The target is the EIIA component of the ascorbate-specific phosphotransferase system (PTS) from Streptobacillus, possibly just one domain of the full protein.

Target sequence: MNIVDSLKDNKSIQLGKNVSNWQEAIELLFEPLLKNGSVKPEYPKAIIDRTNEIGPFYIIGPGIAMPHERGEMGAIKNAFTFLTLNDAIEFPTGEMIDILIGFSATDSETHIAEVIPQIVTLFDDEESFDRIRDKKTPEELLAYIEEIIK

Starting design, a 73-residue minibinder: QKYFEEYDFESFEEMEEFMEEIGVSEEFLRIFRFFKHDFEQFNEDELDEEEEEKFFEAMKNFVYRVAEKVLNR

Predicted complex (target, then binder):
Amino acid sequence: MNIVDSLKDNKSIQLGKNVSNWQEAIELLFEPLLKNGSVKPEYPKAIIDRTNEIGPFYIIGPGIAMPHERGEMGAIKNAFTFLTLNDAIEFPTGEMIDILIGFSATDSETHIAEVIPQIVTLFDDEESFDRIRDKKTPEELLAYIEEIIK
Amino acid sequence: QKYFEEYDFESFEEMEEFMEEIGVSEEFLRIFRFFKHDFEQFNEDELDEEEEEKFFEAMKNFVYRVAEKVLNR
């Protein structure tokens, strides 16, 4: 699964949205994947439940979170989804998040051997945090990600 | 070849300690710890040795690339 192709094919890039709380951010993030059958309704709920249980361990940078769960919690297809917020929202632990990059991986091989290596490559440069934030259209975002991953 | 391409890390703890010693930013350490945490959530019977090796190599490559930026800047 390639992140650029996944975001294109799923039409799962949402920029400049507004939510009232972090639970709504996770629900909105996965809404495109719910609509196209890539995840079950319980998948985003499981993410919220895990966050309440052990905290948002998936916060990976200033203002950036990667909400996800194990495939058995409701992943139907391998997919990426992307959301930015006009106003950052407070997550448990007090961190303010305005960029959310989610994924569903149907099995451990996809999760560990396909998804994670792409994320590692995308964020191996401190400038990536700011460059992602600077992209104003889905096309600009996809072009940037494609440049870094390829 | 680059200096750190000769490092053959034997554990995630070695990678983490190395990054801390050379002064890698908190953002990169947080990313590394996030991936380590995700890996640790899978039981040994959920991943075979090839998948584990592939992940370990990806993390080593991350460490090499990040270390290159820190040490060669």

The site combines a largely nonpolar helical surface, including Ile112, Ile116 and Val120, with loops carrying Ile60, Met66 and His68. The target's Arg70 and Glu109 lie at one edge, and its acidic Asp124, Asp125 and Glu126 at another. The binder approaches with its second and third helices and the loop between them.

All structures and binding effects here are computed, and none has been measured. Each mutant is compared with the reference, the best design so far, beginning with the starting design.

## Positions 42 and 47

With alanine in place of Phe42 and isoleucine in place of Leu47, predicted binding is essentially unchanged. In the binder's loop, Phe42 reaches the target's Arg70, Ser108, His111 and Ile112, whereas alanine reaches only Ile112. Ile47 keeps the leucine's partners. The lost ring has no evident net cost in this pairing, and the reference stays.

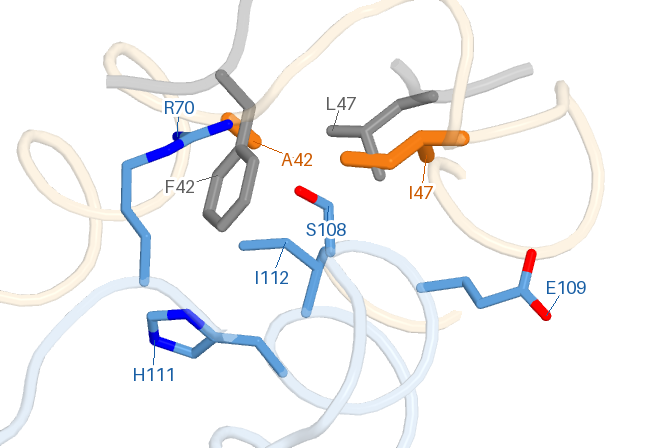
Phe42 to alanine and Leu47 to isoleucine near the target's Arg70, Ser108, His111 and Ile112, with old side chains gray, new ones orange and target residues blue. Throughout, dashed lines are the polar contacts of just the one model drawn; the text follows the consensus of the predictions, so the two can differ.

## Position 34

Isoleucine in place of Phe34 ranks about level with the reference. From the second helix, it still meets the target's Tyr58, Ile60 and Met66, though no longer His68. A smaller hydrophobic group seems adequate here, but the change is not kept.

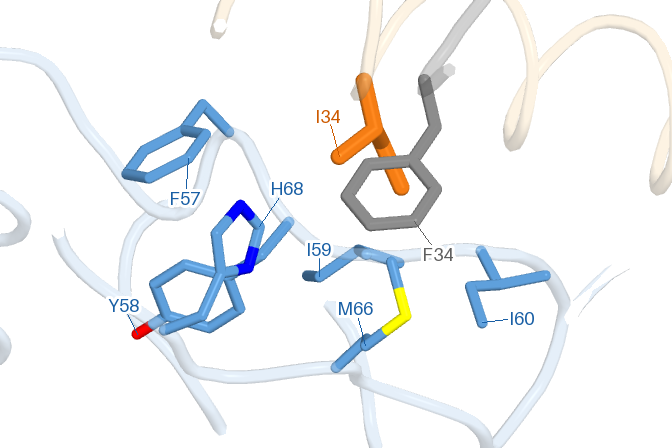
Phe34 to isoleucine, with the target's Tyr58, Ile60, Met66 and His68.

## Position 25

Asparagine in place of Ser25 leaves predicted affinity much as it was. Either polar side chain donates a hydrogen bond from this binder loop to the target's Glu126, which probably explains the tie. Serine stays.

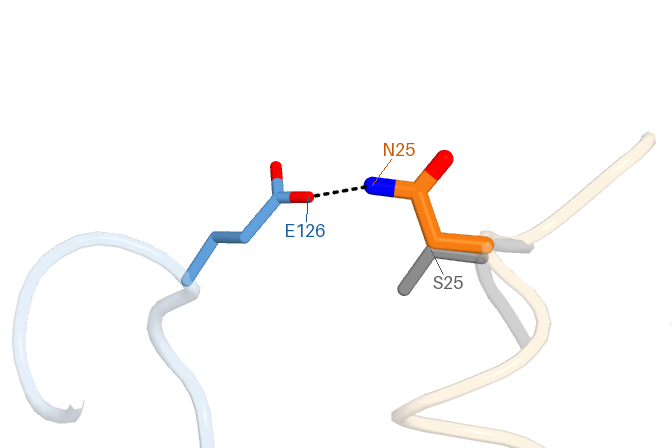
Ser25 to asparagine, beside the target's Glu126.

## Position 30

Lysine in place of Arg30 makes no clear difference to predicted binding. On the second helix, arginine lies against the target's Ile60 and forms a salt bridge with Glu95, while lysine only grazes Ile59 and Glu95. The bridge appears to contribute little, and the reference stands.

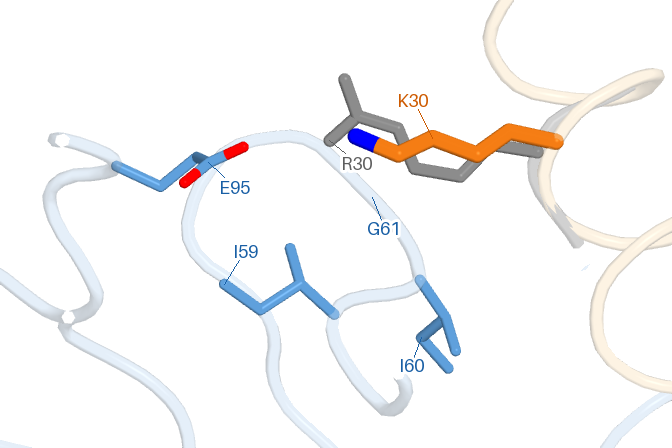
Arg30 to lysine, near the target's Ile59, Ile60 and Glu95.

## Position 35

With isoleucine in place of Phe35, the ranking holds about steady. The ring extends from the second helix across the target's Ile116, Ile119 and Val120, and isoleucine retains only Ile116. The contacts do not explain why this shrinkage is tolerated. Phenylalanine remains.

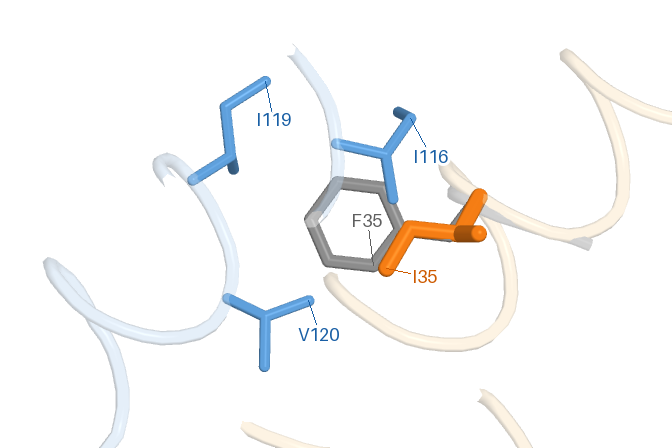
Phe35 to isoleucine, facing the target's Ile116, Ile119 and Val120.

## Position 69

With arginine in place of Lys69, predicted affinity increases. Lysine, on the third helix, merely rests against the target's Asp125. Arginine keeps that contact, forms salt bridges with Asp124 and Asp125, and hydrogen-bonds to the Asp124 backbone. Since the charge is the same, the gain probably comes from the longer reach and multiple donors of the guanidinium group. This mutant becomes the reference.

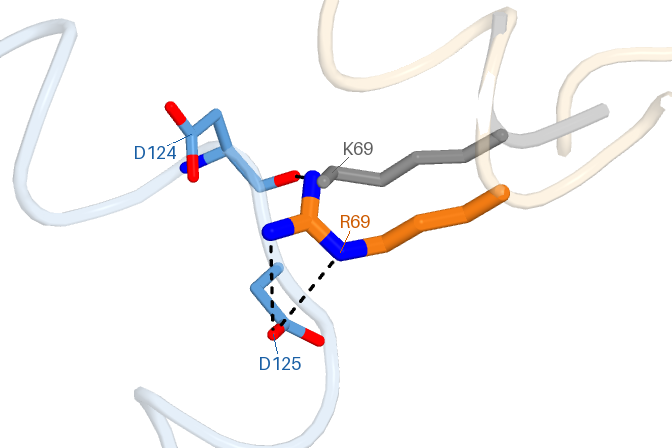
Lys69 to arginine, with the target's Asp124 and Asp125.

## Position 55

Valine in place of Phe55 ranks higher. This third-helix position keeps its contact with the target's Ile112 but gives up Ile116, which hardly explains a gain. The smaller side chain may let the binder settle differently: its Phe34 now reaches the target's Ile59 and its Phe42 reaches His68, although its Glu46 loses Arg70 and Ser108. Val55 is carried forward.

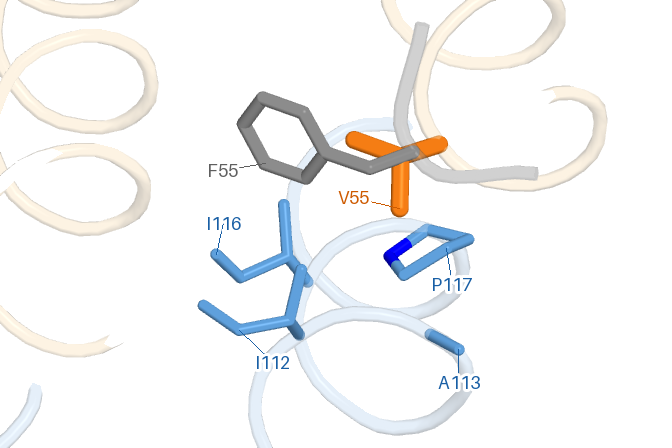
Phe55 to valine, near the target's Ile112 and Ile116.

## Positions 42 and 58

Given tyrosine in place of Phe42 and leucine in place of Ala58, predicted binding is reduced. Tyrosine hydrogen-bonds to the target's His111 and shifts from Phe57 and His68 toward Ser108 and Ile112. Leu58, on the third helix, touches the target's Pro117 just as alanine does. Either the shifted ring or the added bulk could be responsible, and both changes are dropped.

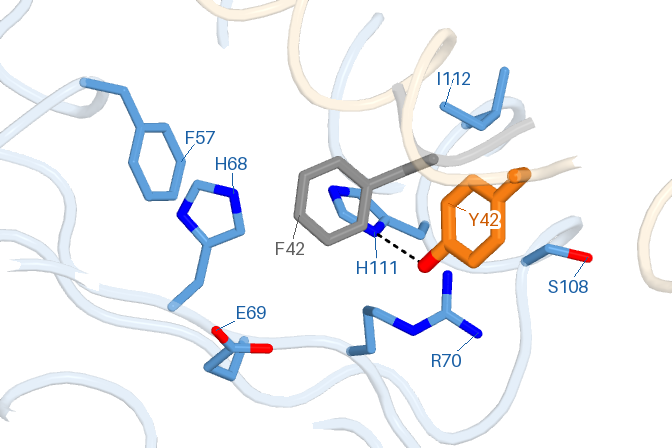
Phe42 to tyrosine, among the target's Phe57, His68, Arg70, His111 and Ile112.

## Positions 38, 54, 65 and 69

This mutant has threonine in place of Asp38, isoleucine in place of Lys54, serine in place of Arg65 and asparagine in place of Arg69. It ranks far lower, and the model cannot place it on the target with confidence.

In the reference, Asp38 on the second helix hydrogen-bonds to the target's His68 and His111, and the two arginines pair with Asp124 and Asp125. Lys54 only brushes the target. Removing these polar anchors together plausibly explains the loss, though no single change can be blamed. None is kept.

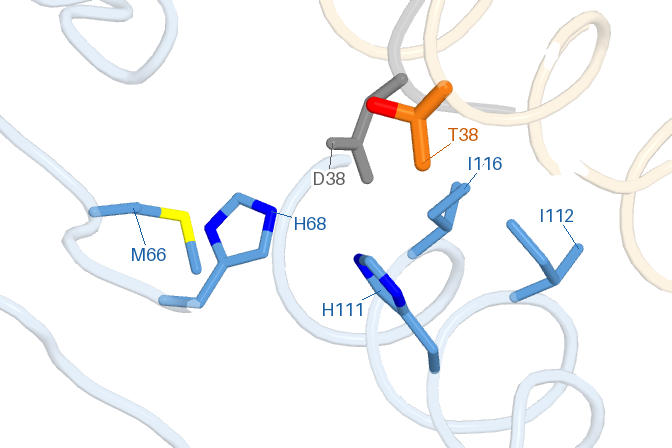
Asp38 to threonine, with the target's His68, His111 and Ile116.

## Positions 28, 41, 51 and 55

Here the binder takes leucine in place of Phe28, aspartate in place of Gln41, leucine in place of Glu51 and phenylalanine in place of Val55. Predicted affinity increases greatly.

On the second helix, Leu28 covers the target's Asp124, Asp125 and Glu126 as the ring did, while Asp41 loses glutamine's backbone hydrogen bond with Arg70. On the third, Leu51 removes a negative charge beside the target's Glu109 and adds nonpolar contact with Ile112, and the restored Phe55 regains Ile116. The binder's Glu46 also recovers its salt bridge with the target's Arg70.

Leu51 offers an attractive explanation, but nothing isolates it, and the earlier advantage of valine at 55 may depend on its neighbours. All four changes enter the reference.

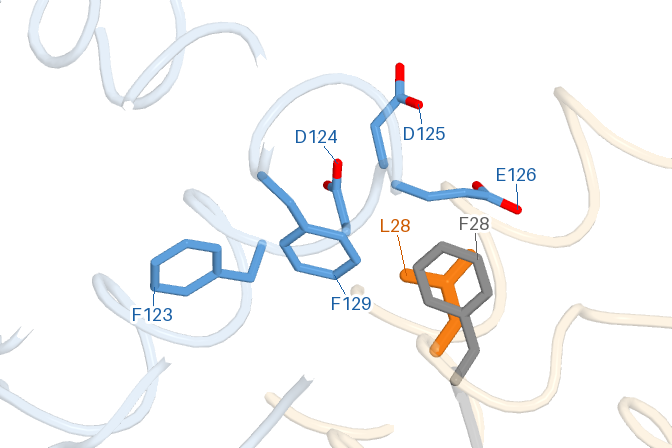
Phe28 to leucine, against the target's Asp124, Asp125 and Glu126.

## Positions 27 and 58

With lysine in place of Glu27 and isoleucine in place of Ala58, predicted binding is improved. Lys27, on the second helix, keeps the contacts with the target's Pro62 and Phe129 while reversing the charge near Glu126, which may help even without a salt bridge. Ile58 presents more nonpolar surface to the target's Pro117. Elsewhere, the binder's Lys54 pairs with the target's Glu109 and its Met59 meets Val120. The credit cannot be divided, and both changes are kept.

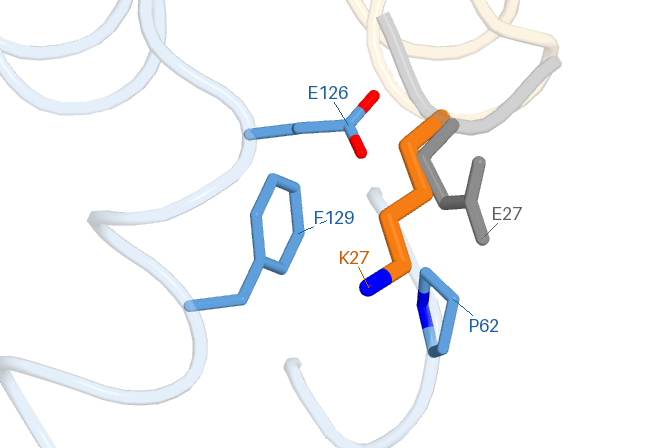
Glu27 to lysine, near the target's Pro62, Glu126 and Phe129.

## Positions 31 and 54

Phenylalanine in place of Ile31, together with alanine in place of Lys54, ranks far lower. Ile31 fits from the second helix against the target's Ile60, Phe123 and Phe129. The ring additionally reaches Ile119 and Val120, but may be too bulky, since other binder residues lose contacts. Ala54 also forfeits the salt bridge with the target's Glu109. Either could matter, and the reference is retained.

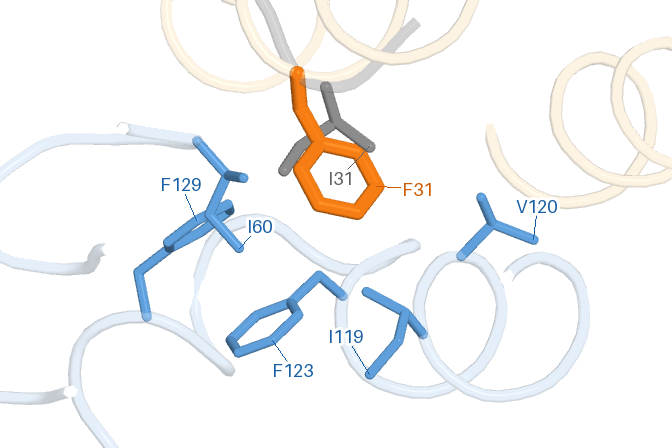
Ile31 to phenylalanine, with the target's Ile60, Ile119, Val120, Phe123 and Phe129.

## Position 35

Predicted affinity decreases with methionine in place of Phe35. Both touch the target's Met66, Ile116, Ile119 and Val120, so the contacts alone give no reason. Methionine's flexibility may be costly, which would fit the earlier tolerance of the stiffer isoleucine. Phe35 stays.

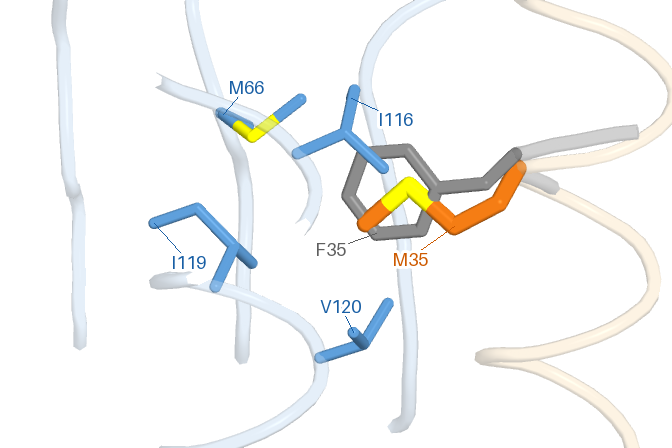
Phe35 to methionine, facing the target's Met66, Ile116, Ile119 and Val120.

## Positions 42, 46, 62 and 65

The changes are tyrosine in place of Phe42, aspartate in place of Glu46, leucine in place of Phe62 and tryptophan in place of Arg65. Predicted binding is greatly reduced.

In the loop, Tyr42 leaves the target's Ser108 and Ile112 for His68, Glu69 and Arg70. The shorter Asp46 loses the Arg70 salt bridge and the backbone hydrogen bond with Ser108, though the binder's Asp45 takes over the bridge. On the third helix, Leu62 trades the target's Asp124 for Pro117, and Trp65 replaces a hydrogen bond to Thr121 and a salt bridge to Asp124 with simple contact. The damage may be cumulative, and the mutant is set aside.

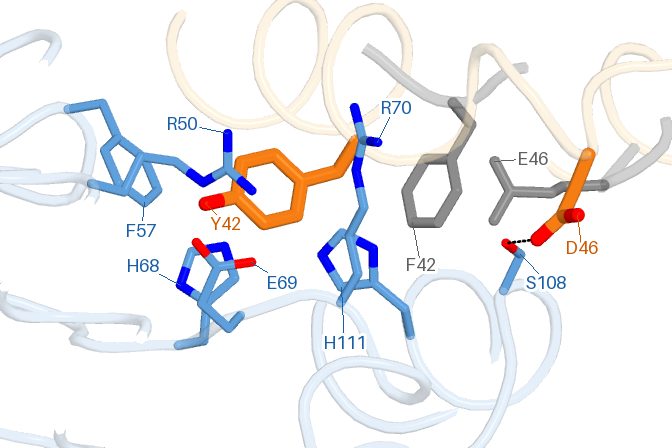
Phe42 to tyrosine and Glu46 to aspartate, near the target's His68, Glu69, Arg70, Ser108 and His111.

## Positions 30 and 41

With glutamine in place of Arg30 and phenylalanine in place of Asp41, the design ranks lower. Gln30 stays against the target's Ile60 and Gly61 but loses the Glu95 salt bridge. Asp41 scarcely meets the target, whereas Phe41 reaches its Arg50 and Ile54. The new ring may pull the adjoining binder loop out of position, as Phe42 leaves the target's Ser108 and Ile112. Neither change is adopted.

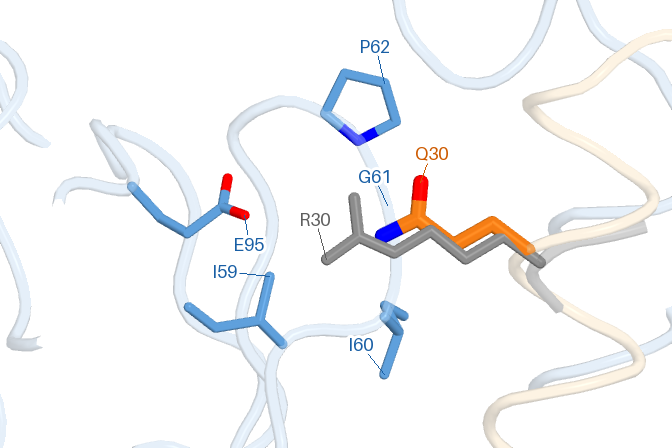
Arg30 to glutamine, with the target's Ile60, Gly61 and Glu95.

## Position 30

Histidine in place of Arg30 leaves predicted binding about the same. It loses the salt bridge with the target's Glu95, keeps Ile60 and hydrogen-bonds to the Ile59 backbone. As with lysine, the bridge looks dispensable. The reference is unaltered.

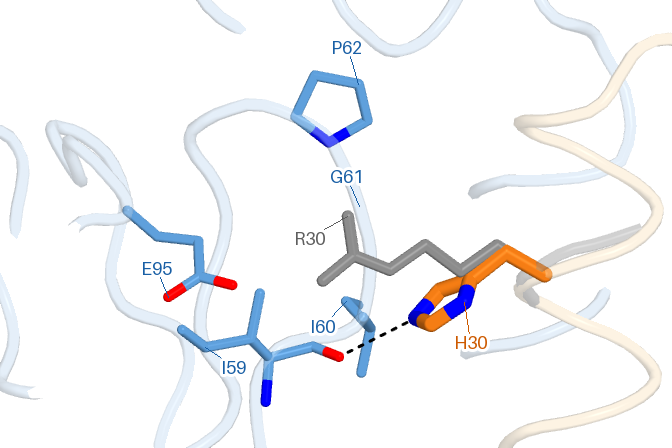
Arg30 to histidine, beside the target's Ile59, Ile60 and Glu95.

## Positions 46 and 65

With glycine in place of Glu46 and lysine in place of Arg65, predicted affinity decreases. Glycine lets go of the target's Arg70 and Ser108 and may loosen the loop, although the binder's Asp45 again picks up Arg70. Lys65 preserves the salt bridge with the target's Asp124 but loses the hydrogen bond to Thr121. Either loss could account for the decline, and both original residues stay.

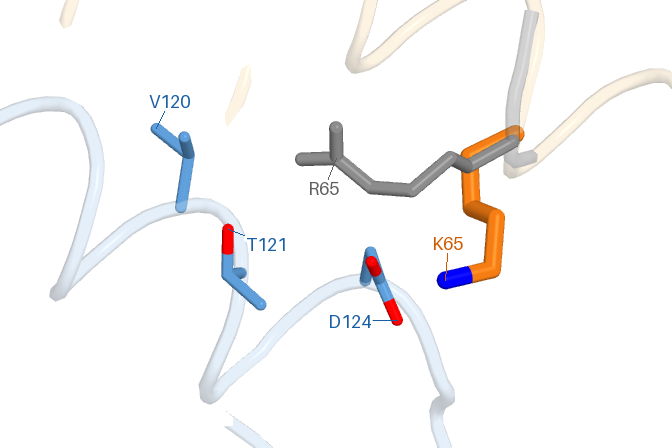
Arg65 to lysine, near the target's Thr121 and Asp124.

## Position 30

Glutamine in place of Arg30, on its own, ranks about even with the reference. It only skims the target's Ile60, Gly61 and Pro62 and has no salt bridge with Glu95. This suggests that the earlier decline with Gln30 and Phe41 came from the phenylalanine, alone or in combination. Arg30 remains.

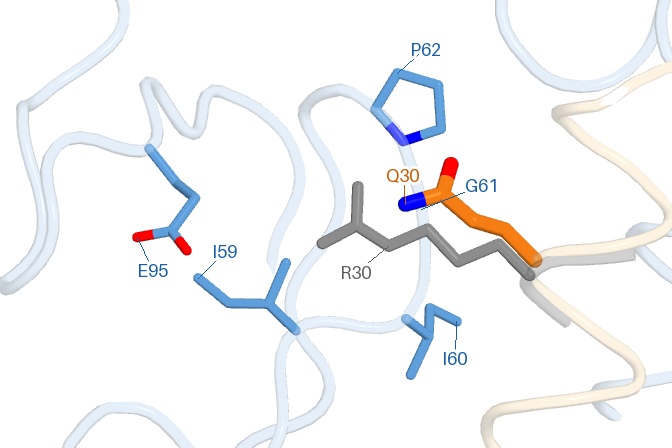
Arg30 to glutamine, near the target's Ile60, Gly61, Pro62 and Glu95.

## The final design

The best design overall is the reference established by Lys27 and Ile58, which also differs from the start at Leu28, Asp41, Leu51 and Arg69. It ranks far higher than the starting design, and its interface is predicted with confidence.

Final sequence: QKYFEEYDFESFEEMEEFMEEIGVSEKLLRIFRFFKHDFEDFNEDELDEELEEKFFEIMKNFVYRVAERVLNR

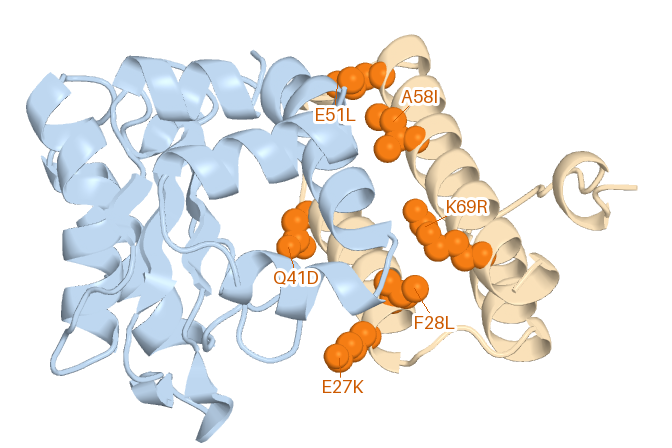
The final complex, with the target pale blue, the binder pale orange and the side chains that differ from the start as orange spheres.

## What this target wants

The predictions favor a hydrophobic centre fitted to the target's shape. The binder's Ile31, Phe34 and Phe35 cover the surface around the target's Ile60, Met66, Ile119 and Phe123, while its Leu51, Phe55, Ile58 and Phe62 follow the target helix from Ile112 to Val120. Isoleucine is tolerated at binder positions 34 and 35, and the best size at 55 seems to depend on context.

Around that centre, they favor complementary polar groups. The clearest case is arginine at binder position 69, facing the target's Asp124 and Asp125. Combined changes also support the binder's Arg65 at Thr121 and Asp124, its Asp38 at His111, its Lys54 at Glu109 and its Glu46 at Arg70, along with removing the acids at binder positions 27 and 51. Position 30 accepts several polar residues.

The predictions disfavor methionine at binder position 35 and, less certainly because other changes accompany them, phenylalanine at 31 or 41, tyrosine at 42 and the removal of several polar anchors at once.